Target, a DUF5666 domain-containing protein from unclassified Betaproteobacteria: MSQMYMKAAAATLLLAVGLGAAWADERIEGKVTGTRLTACQFKPGGCEGTLTMETNVGGKIQEVTIKVPLGTMIKLGNEVVYLPATRGKIVAVTHVTERTEKIARTIEVKP

Starting minibinder: QQQQQQQQERDRRRLEAFIRKLRTALERAARGEPDPLAGPMDAETRANYQLMLRRFEAQLAQMQQ

All structures and binding outcomes here come from computed models, not measurements.

## Variant 1

Binder Asp11 goes to Ser, Arg14 to His, Glu44 to Ser and Arg55 to Tyr. Asp11 grazes target Phe42, Arg14 rests against it, Glu44 engages target Gly34, Thr35 and Arg87, and Arg55 meets target Cys40.

Judged against the starting sequence, the variant's predicted hold is neither firmer nor looser, so the start remains the parent sequence. Ser44 loses the Arg87 salt bridge and Thr35 backbone hydrogen bond, while Tyr55 bonds to the backbone of target Thr38. These changes may cancel.

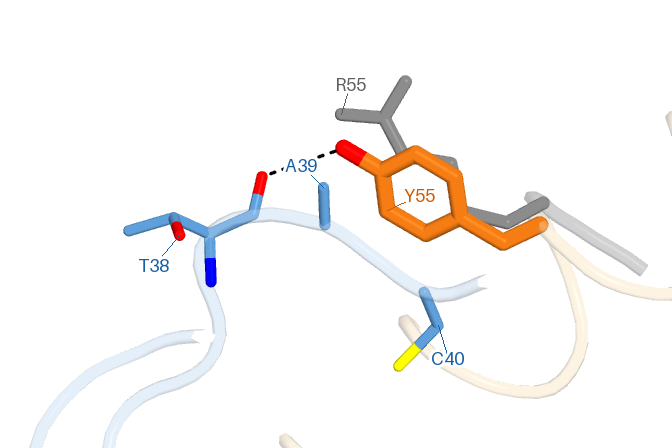
Arg55 to Tyr beside target Thr38, Ala39 and Cys40, with the old side chain gray, the new one orange and target residues blue. The close-ups each come from a single predicted structure, whose polar contacts are dashed; the text counts only contacts that most of the models share.

## Variant 2

The only substitution is binder Gln59 to Glu. The glutamine lies against target Phe42 and hydrogen-bonds to its backbone.

In summary, this is a predicted improvement, and the variant becomes the parent sequence. Glu59 keeps both interactions and adds target Gln41, while binder Arg55 reaches target Ala39. Glutamate's similar shape probably preserves the fit while allowing closer packing.

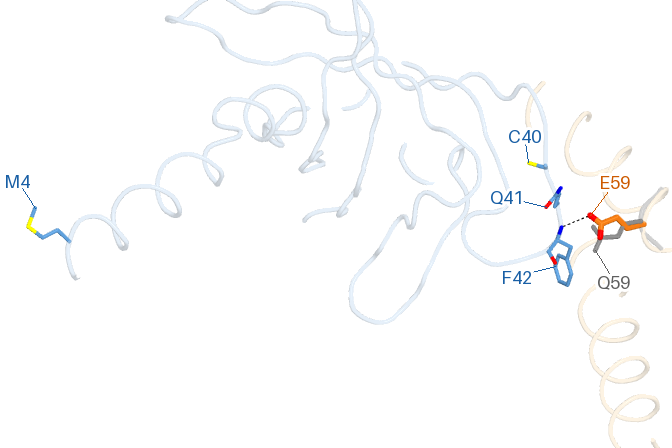
Gln59 to Glu beside target Cys40, Gln41 and Phe42.

## Variant 3

Binder Asp11 goes to Glu, Glu16 to Arg, Thr45 to Lys and Arg55 to Glu. Asp11 and Thr45 skim target Phe42 and Arg87 respectively, Arg55 contacts target Ala39, and Glu16 has no steady partner.

The predicted binding outcome, compared with the parent sequence, is a large loss. No reliable complex emerges. Lys45 may repel target Arg87, and position 55 reverses charge, but neither effect is isolated.

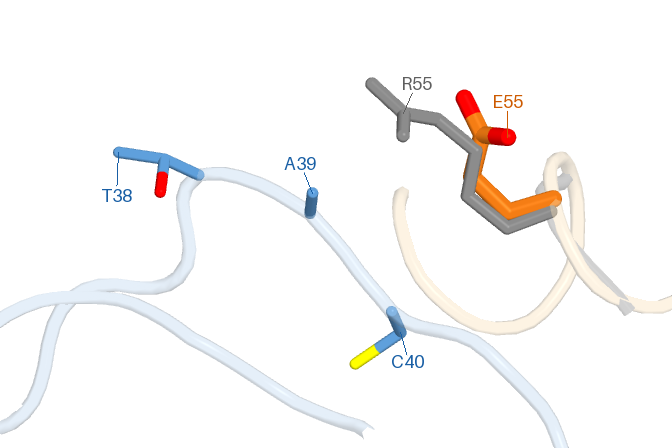
Arg55 to Glu, overlaid on the parent pose near target Thr38, Ala39 and Cys40.

## Variant 4

Binder Asp11, at the fringe of target Phe42, goes to Ser.

On the target, this is a probable wash in the model, and Asp11 stays. Serine makes the same marginal contact, suggesting that neither short polar side chain contributes much.

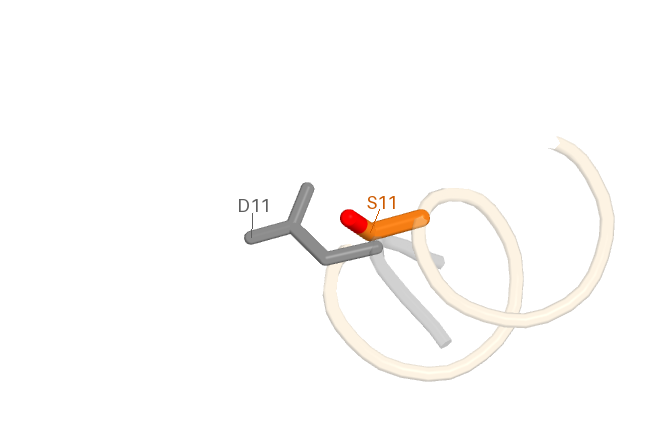
Asp11 to Ser, with no target residue close enough to draw.

## Variant 5

Binder Asp11 goes to Glu, Asp35 to Ser, Thr45 to Lys and Arg55 to Glu. Loop residue Asp35 has no steady contact; the others sit by target Phe42, Arg87 and Ala39 respectively.

With these substitutions, the modelled association seems to deteriorate sharply, and the binder cannot be placed with confidence. The three substitutions shared with variant 3 are the likely source, individually or together.

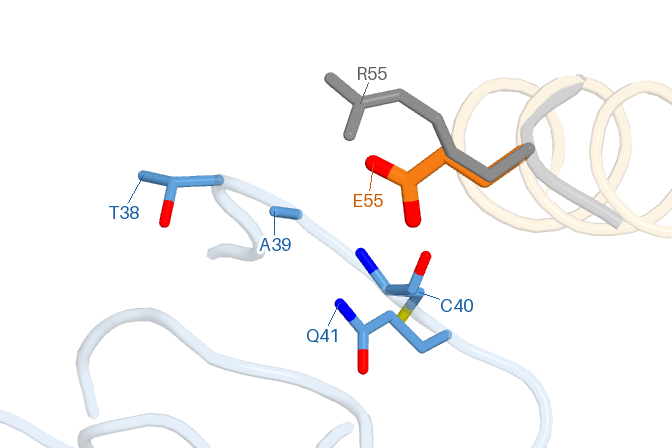
Arg55 to Glu, overlaid on the parent pose near target Thr38 through Gln41.

## Variant 6

Binder Leu15 goes to Val, Phe18 to Ile, Asp42 to Tyr and Glu59 to Tyr. Asp42 forms a salt bridge with target Arg87. The others contact target Phe42, with Phe18 also reaching target Tyr82.

Judged against the parent sequence, the predicted hold is looser. Binder Tyr42 meets Arg87 without a charge pair, Ile18 misses Tyr82, and Tyr59 lacks the hydrogen bond to the target backbone. Any of these losses could contribute.

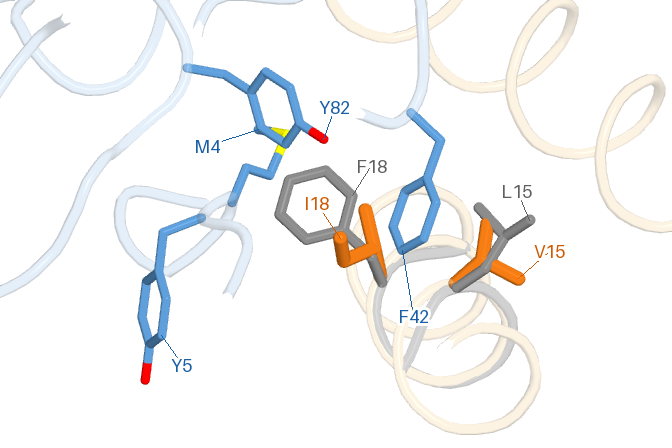
Phe18 to Ile and Leu15 to Val near target Phe42 and Tyr82, with the parent overlaid on the new pose.

## Variant 7

Binder Asp42 goes to Glu, Arg55 to Tyr, Phe56 to Asn and Glu59 to Met. Asp42 pairs with target Arg87, while the others line target Ala39 through Phe42. Phe56 also contacts target Tyr82.

The prediction amounts to a major setback, with no dependable binding geometry. Replacing the well-packed Phe56 ring with a small amide is a plausible cause, especially as variant 1 tolerates Tyr55.

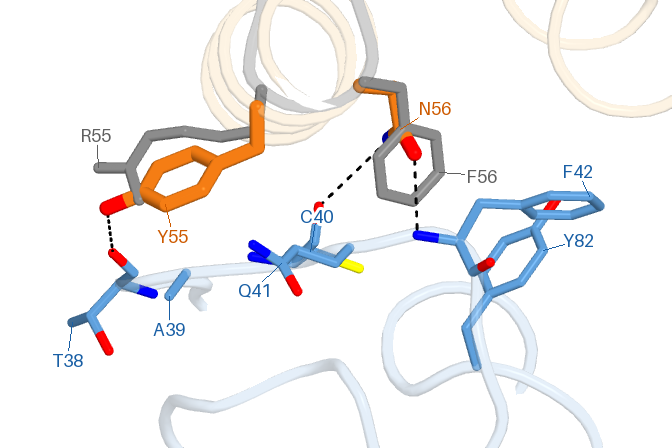
Phe56 to Asn and Arg55 to Tyr beside target Thr38 through Phe42 and Tyr82.

## Variant 8

Binder Asp11 goes to Glu, Phe18 to Asn, Asp42 to Glu and Glu59 to Arg. Asp42 pairs with target Arg87, and the other three surround target Phe42.

Relative to the parent sequence, the computed outcome is a large loss. Without a trustworthy complex, the cause is uncertain: candidates include the charge reversal at position 59 and the missing ring at 18.

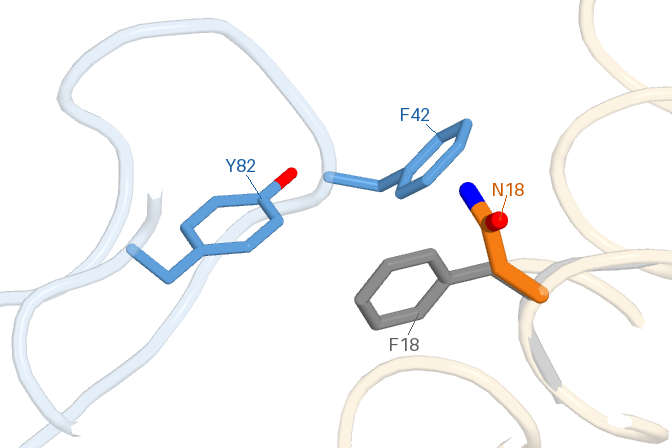
Phe18 to Asn, overlaid on the parent pose near target Phe42 and Tyr82.

## Variant 9

Binder Phe18 goes to Glu, Thr45 to Ala, Asn48 to Asp and Arg55 to Gln. Phe18 contacts target Phe42 and Tyr82, Thr45 brushes target Arg87, Asn48 hydrogen-bonds to target Thr35 and Leu37, and Arg55 meets target Ala39.

On the target, the prediction is a probable wash, so the parent sequence stays. Ala45 settles against Arg87, Asp48 adds target Arg36, and Gln55 bonds to the target Cys40 backbone. Possibly offsetting this, Glu18 largely leaves the aromatic pair and binder Glu44 loses its grip on Thr35.

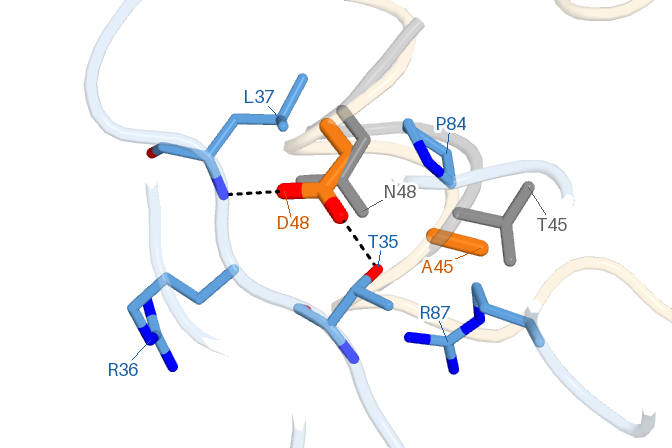
Asn48 to Asp and Thr45 to Ala beside target Thr35, Arg36, Leu37, Pro84 and Arg87.

## Variant 10

Binder Asp11 goes to Leu, Phe18 to Met, Thr45 to Ala and Asn48 to Asp. The first two face target Phe42, Thr45 borders target Arg87, and Asn48 bonds to target Thr35 and Leu37.

With this set, the modelled association seems to improve, and all four enter the parent sequence. Ala45 and Asp48 repeat their variant 9 contacts, while Leu11 and Met18 both press against Phe42. Nonpolar cover for that ring may explain the difference, though the two variants also differ at position 55.

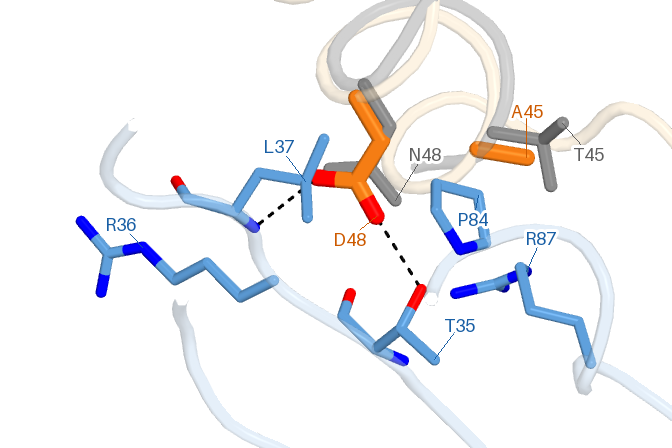
Asn48 to Asp and Thr45 to Ala among target Thr35 through Leu37, Pro84 and Arg87.

## Variant 11

Binder Arg14 goes to Trp, Ala45 to Phe, Asp48 to Glu and Glu59 to Ala. Arg14 and Glu59 flank target Phe42, Ala45 meets target Arg87, and Asp48 bonds to target Thr35 and Leu37.

Against the parent sequence, the predicted hold is far looser, with no convincing placement. The longer Glu48 may disrupt closely spaced hydrogen bonds, and Ala59 cannot make a side-chain hydrogen bond at all.

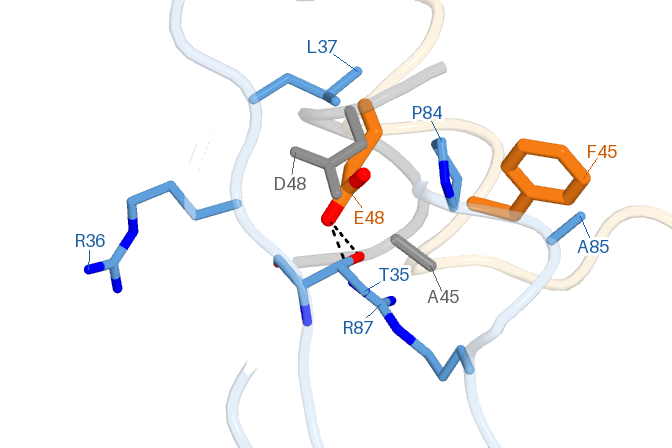
Asp48 to Glu and Ala45 to Phe near target Thr35, Leu37, Pro84 and Arg87.

## Variant 12

Binder Leu15 goes to Val, Met18 to Ile, Ala45 to Trp and Arg55 to Met. The first two touch target Phe42, and the others touch target Arg87 and Cys40 respectively.

Overall, this is a predicted setback. All four keep their partners and Ile18 adds target Tyr82, although binder Met52 loses Cys40. The contacts explain little. As in variant 6, beta-branched valine and isoleucine may suit the first helix poorly.

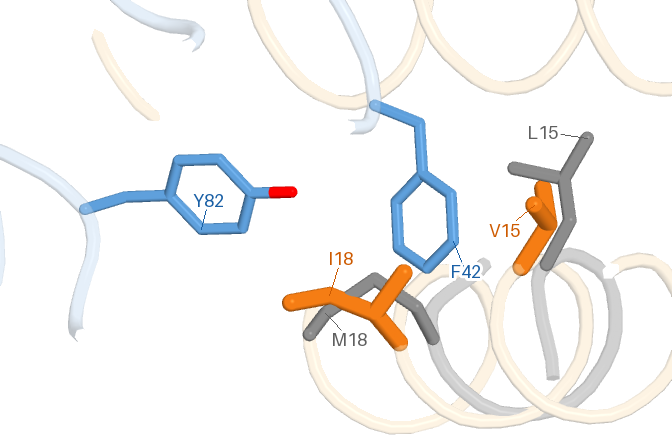
Met18 to Ile and Leu15 to Val beside target Phe42 and Tyr82.

## Variant 13

Binder Arg14 goes to Lys, Met18 to Val, Ala45 to Tyr and Leu51 to Val. Arg14 and Met18 contact target Phe42, Ala45 meets target Arg87, and Leu51 spans target Leu37 through Cys40.

The predicted outcome relative to the parent sequence is a loss. Tyr45 adds target Pro84, but Val51 retains only Leu37. Valine is probably too short to cover this loop, though its effect is not isolated.

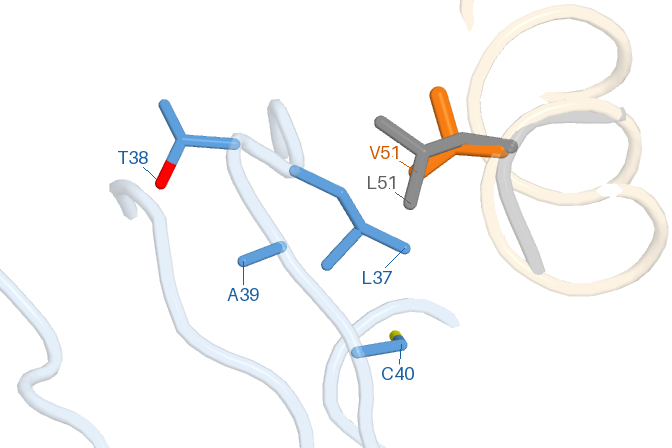
Leu51 to Val beside target Leu37 through Cys40.

## Variant 14

Binder Arg14 goes to Leu, Glu44 to Tyr, Arg55 to Ile and Phe56 to Val. Glu44 lightly contacts target Thr35 and Arg87; the others lie along target Cys40 through Phe42, with Phe56 reaching target Tyr82.

On the target, the model indicates probable severe impairment and settles on no clear arrangement. As in variant 7, removing the Phe56 ring may leave a packing gap.

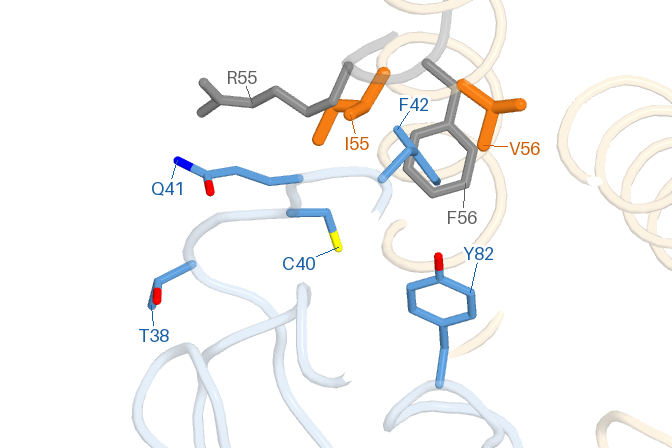
Phe56 to Val and Arg55 to Ile near target Cys40, Gln41, Phe42 and Tyr82.

## Variant 15

Binder Leu15 goes to Tyr, Asp48 to Ser, Leu51 to Asn and Phe56 to Trp. Leu15 and Phe56 contact target Phe42, Asp48 bonds to target Thr35 and Leu37, and Leu51 covers the adjoining loop.

With these changes, the predicted association seems to deteriorate greatly, leaving no reliable contacts to inspect. Larger rings may crowd Phe42, while Ser48 and Asn51 may sacrifice reach and nonpolar packing.

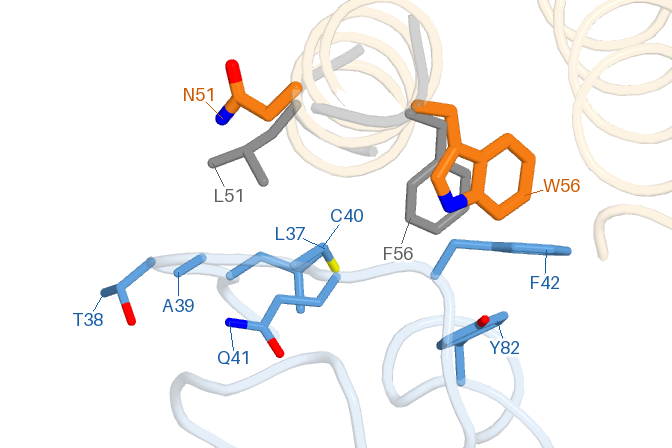
Phe56 to Trp and Leu51 to Asn, overlaid on the parent pose near target Leu37 through Phe42 and Tyr82.

## Variant 16

Binder Gln2 goes to Thr, Arg10 to Glu, Ala38 to Ile and Arg55 to Asn. Only Arg55 has a steady partner, target Cys40.

In summary, the prediction is an improvement, and all four join the parent sequence. Asn55 stays against Cys40 and hydrogen-bonds to its backbone, while binder Glu59 loses target Gln41. The new bond is a plausible reason, but the other three, still without steady contacts, could act indirectly.

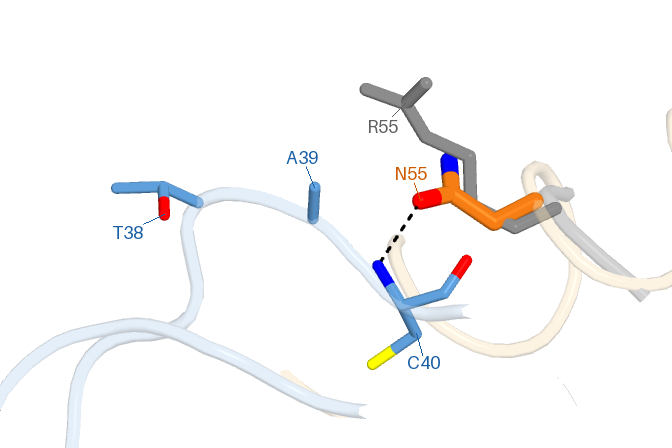
Arg55 to Asn beside target Thr38, Ala39 and Cys40.

## Variant 17

Binder Arg14 goes to Lys, Leu15 to Phe, Met18 to Glu and Thr24 to Asp. The first three rest against target Phe42, while Thr24 has no steady contact.

Judged against the parent sequence, the computed hold is looser. All three replacements facing Phe42 still touch it, but binder Glu59 no longer packs there. Charged Glu18 may suit the ring less well than methionine, or Phe15 may crowd it.

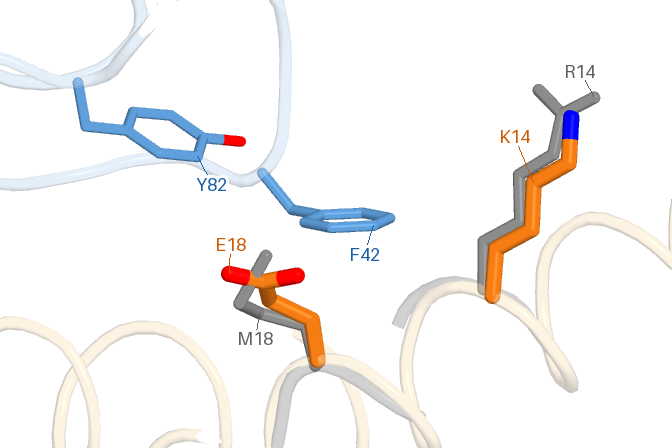
Met18 to Glu and Arg14 to Lys beside target Phe42 and Tyr82.

## Final design and target preferences

Variant 16 is the best design, predicted to bind far better than the start: QTQQQQQQEELRRRLEAMIRKLRTALERAARGEPDPLIGPMDAEARADYQLMLRNFEAELAQMQQ

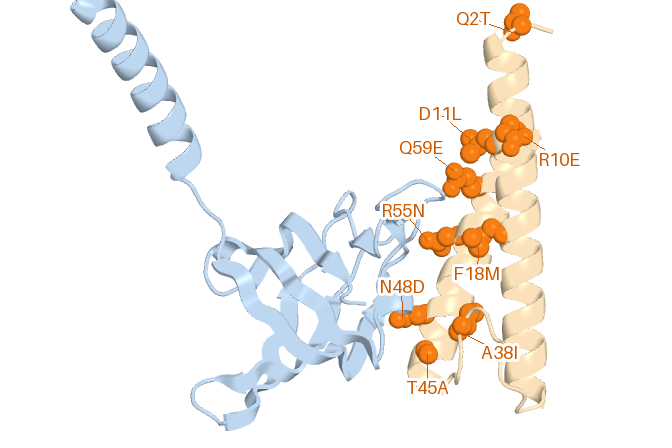
The final complex, with the target pale blue, the binder pale orange and side chains that differ from the start as orange spheres.

The predictions favor nonpolar cover around target Phe42, supplied by binder Leu11, Leu15 and Met18 alongside Arg14. On the second helix, they favor keeping hydrophobic Leu51 and Phe56 along target Leu37 through Phe42. Binder Tyr49 and Met52 cover target Pro84, though neither is varied.

The favored polar residues are binder Asp48, Asn55 and Glu59, which hydrogen-bond to the target backbone at Leu37, Cys40 and Phe42 respectively. Target Arg87 takes salt bridges from binder Asp42 and Glu44 in the final model, with small Ala45 beside it.

The predictions disfavor variants that replace binder Phe56, shorten Leu51, put beta-branched residues at 15 or 18, or place lysine or a large ring at 45. Each of these occurs only alongside other substitutions, so its individual cost remains an inference.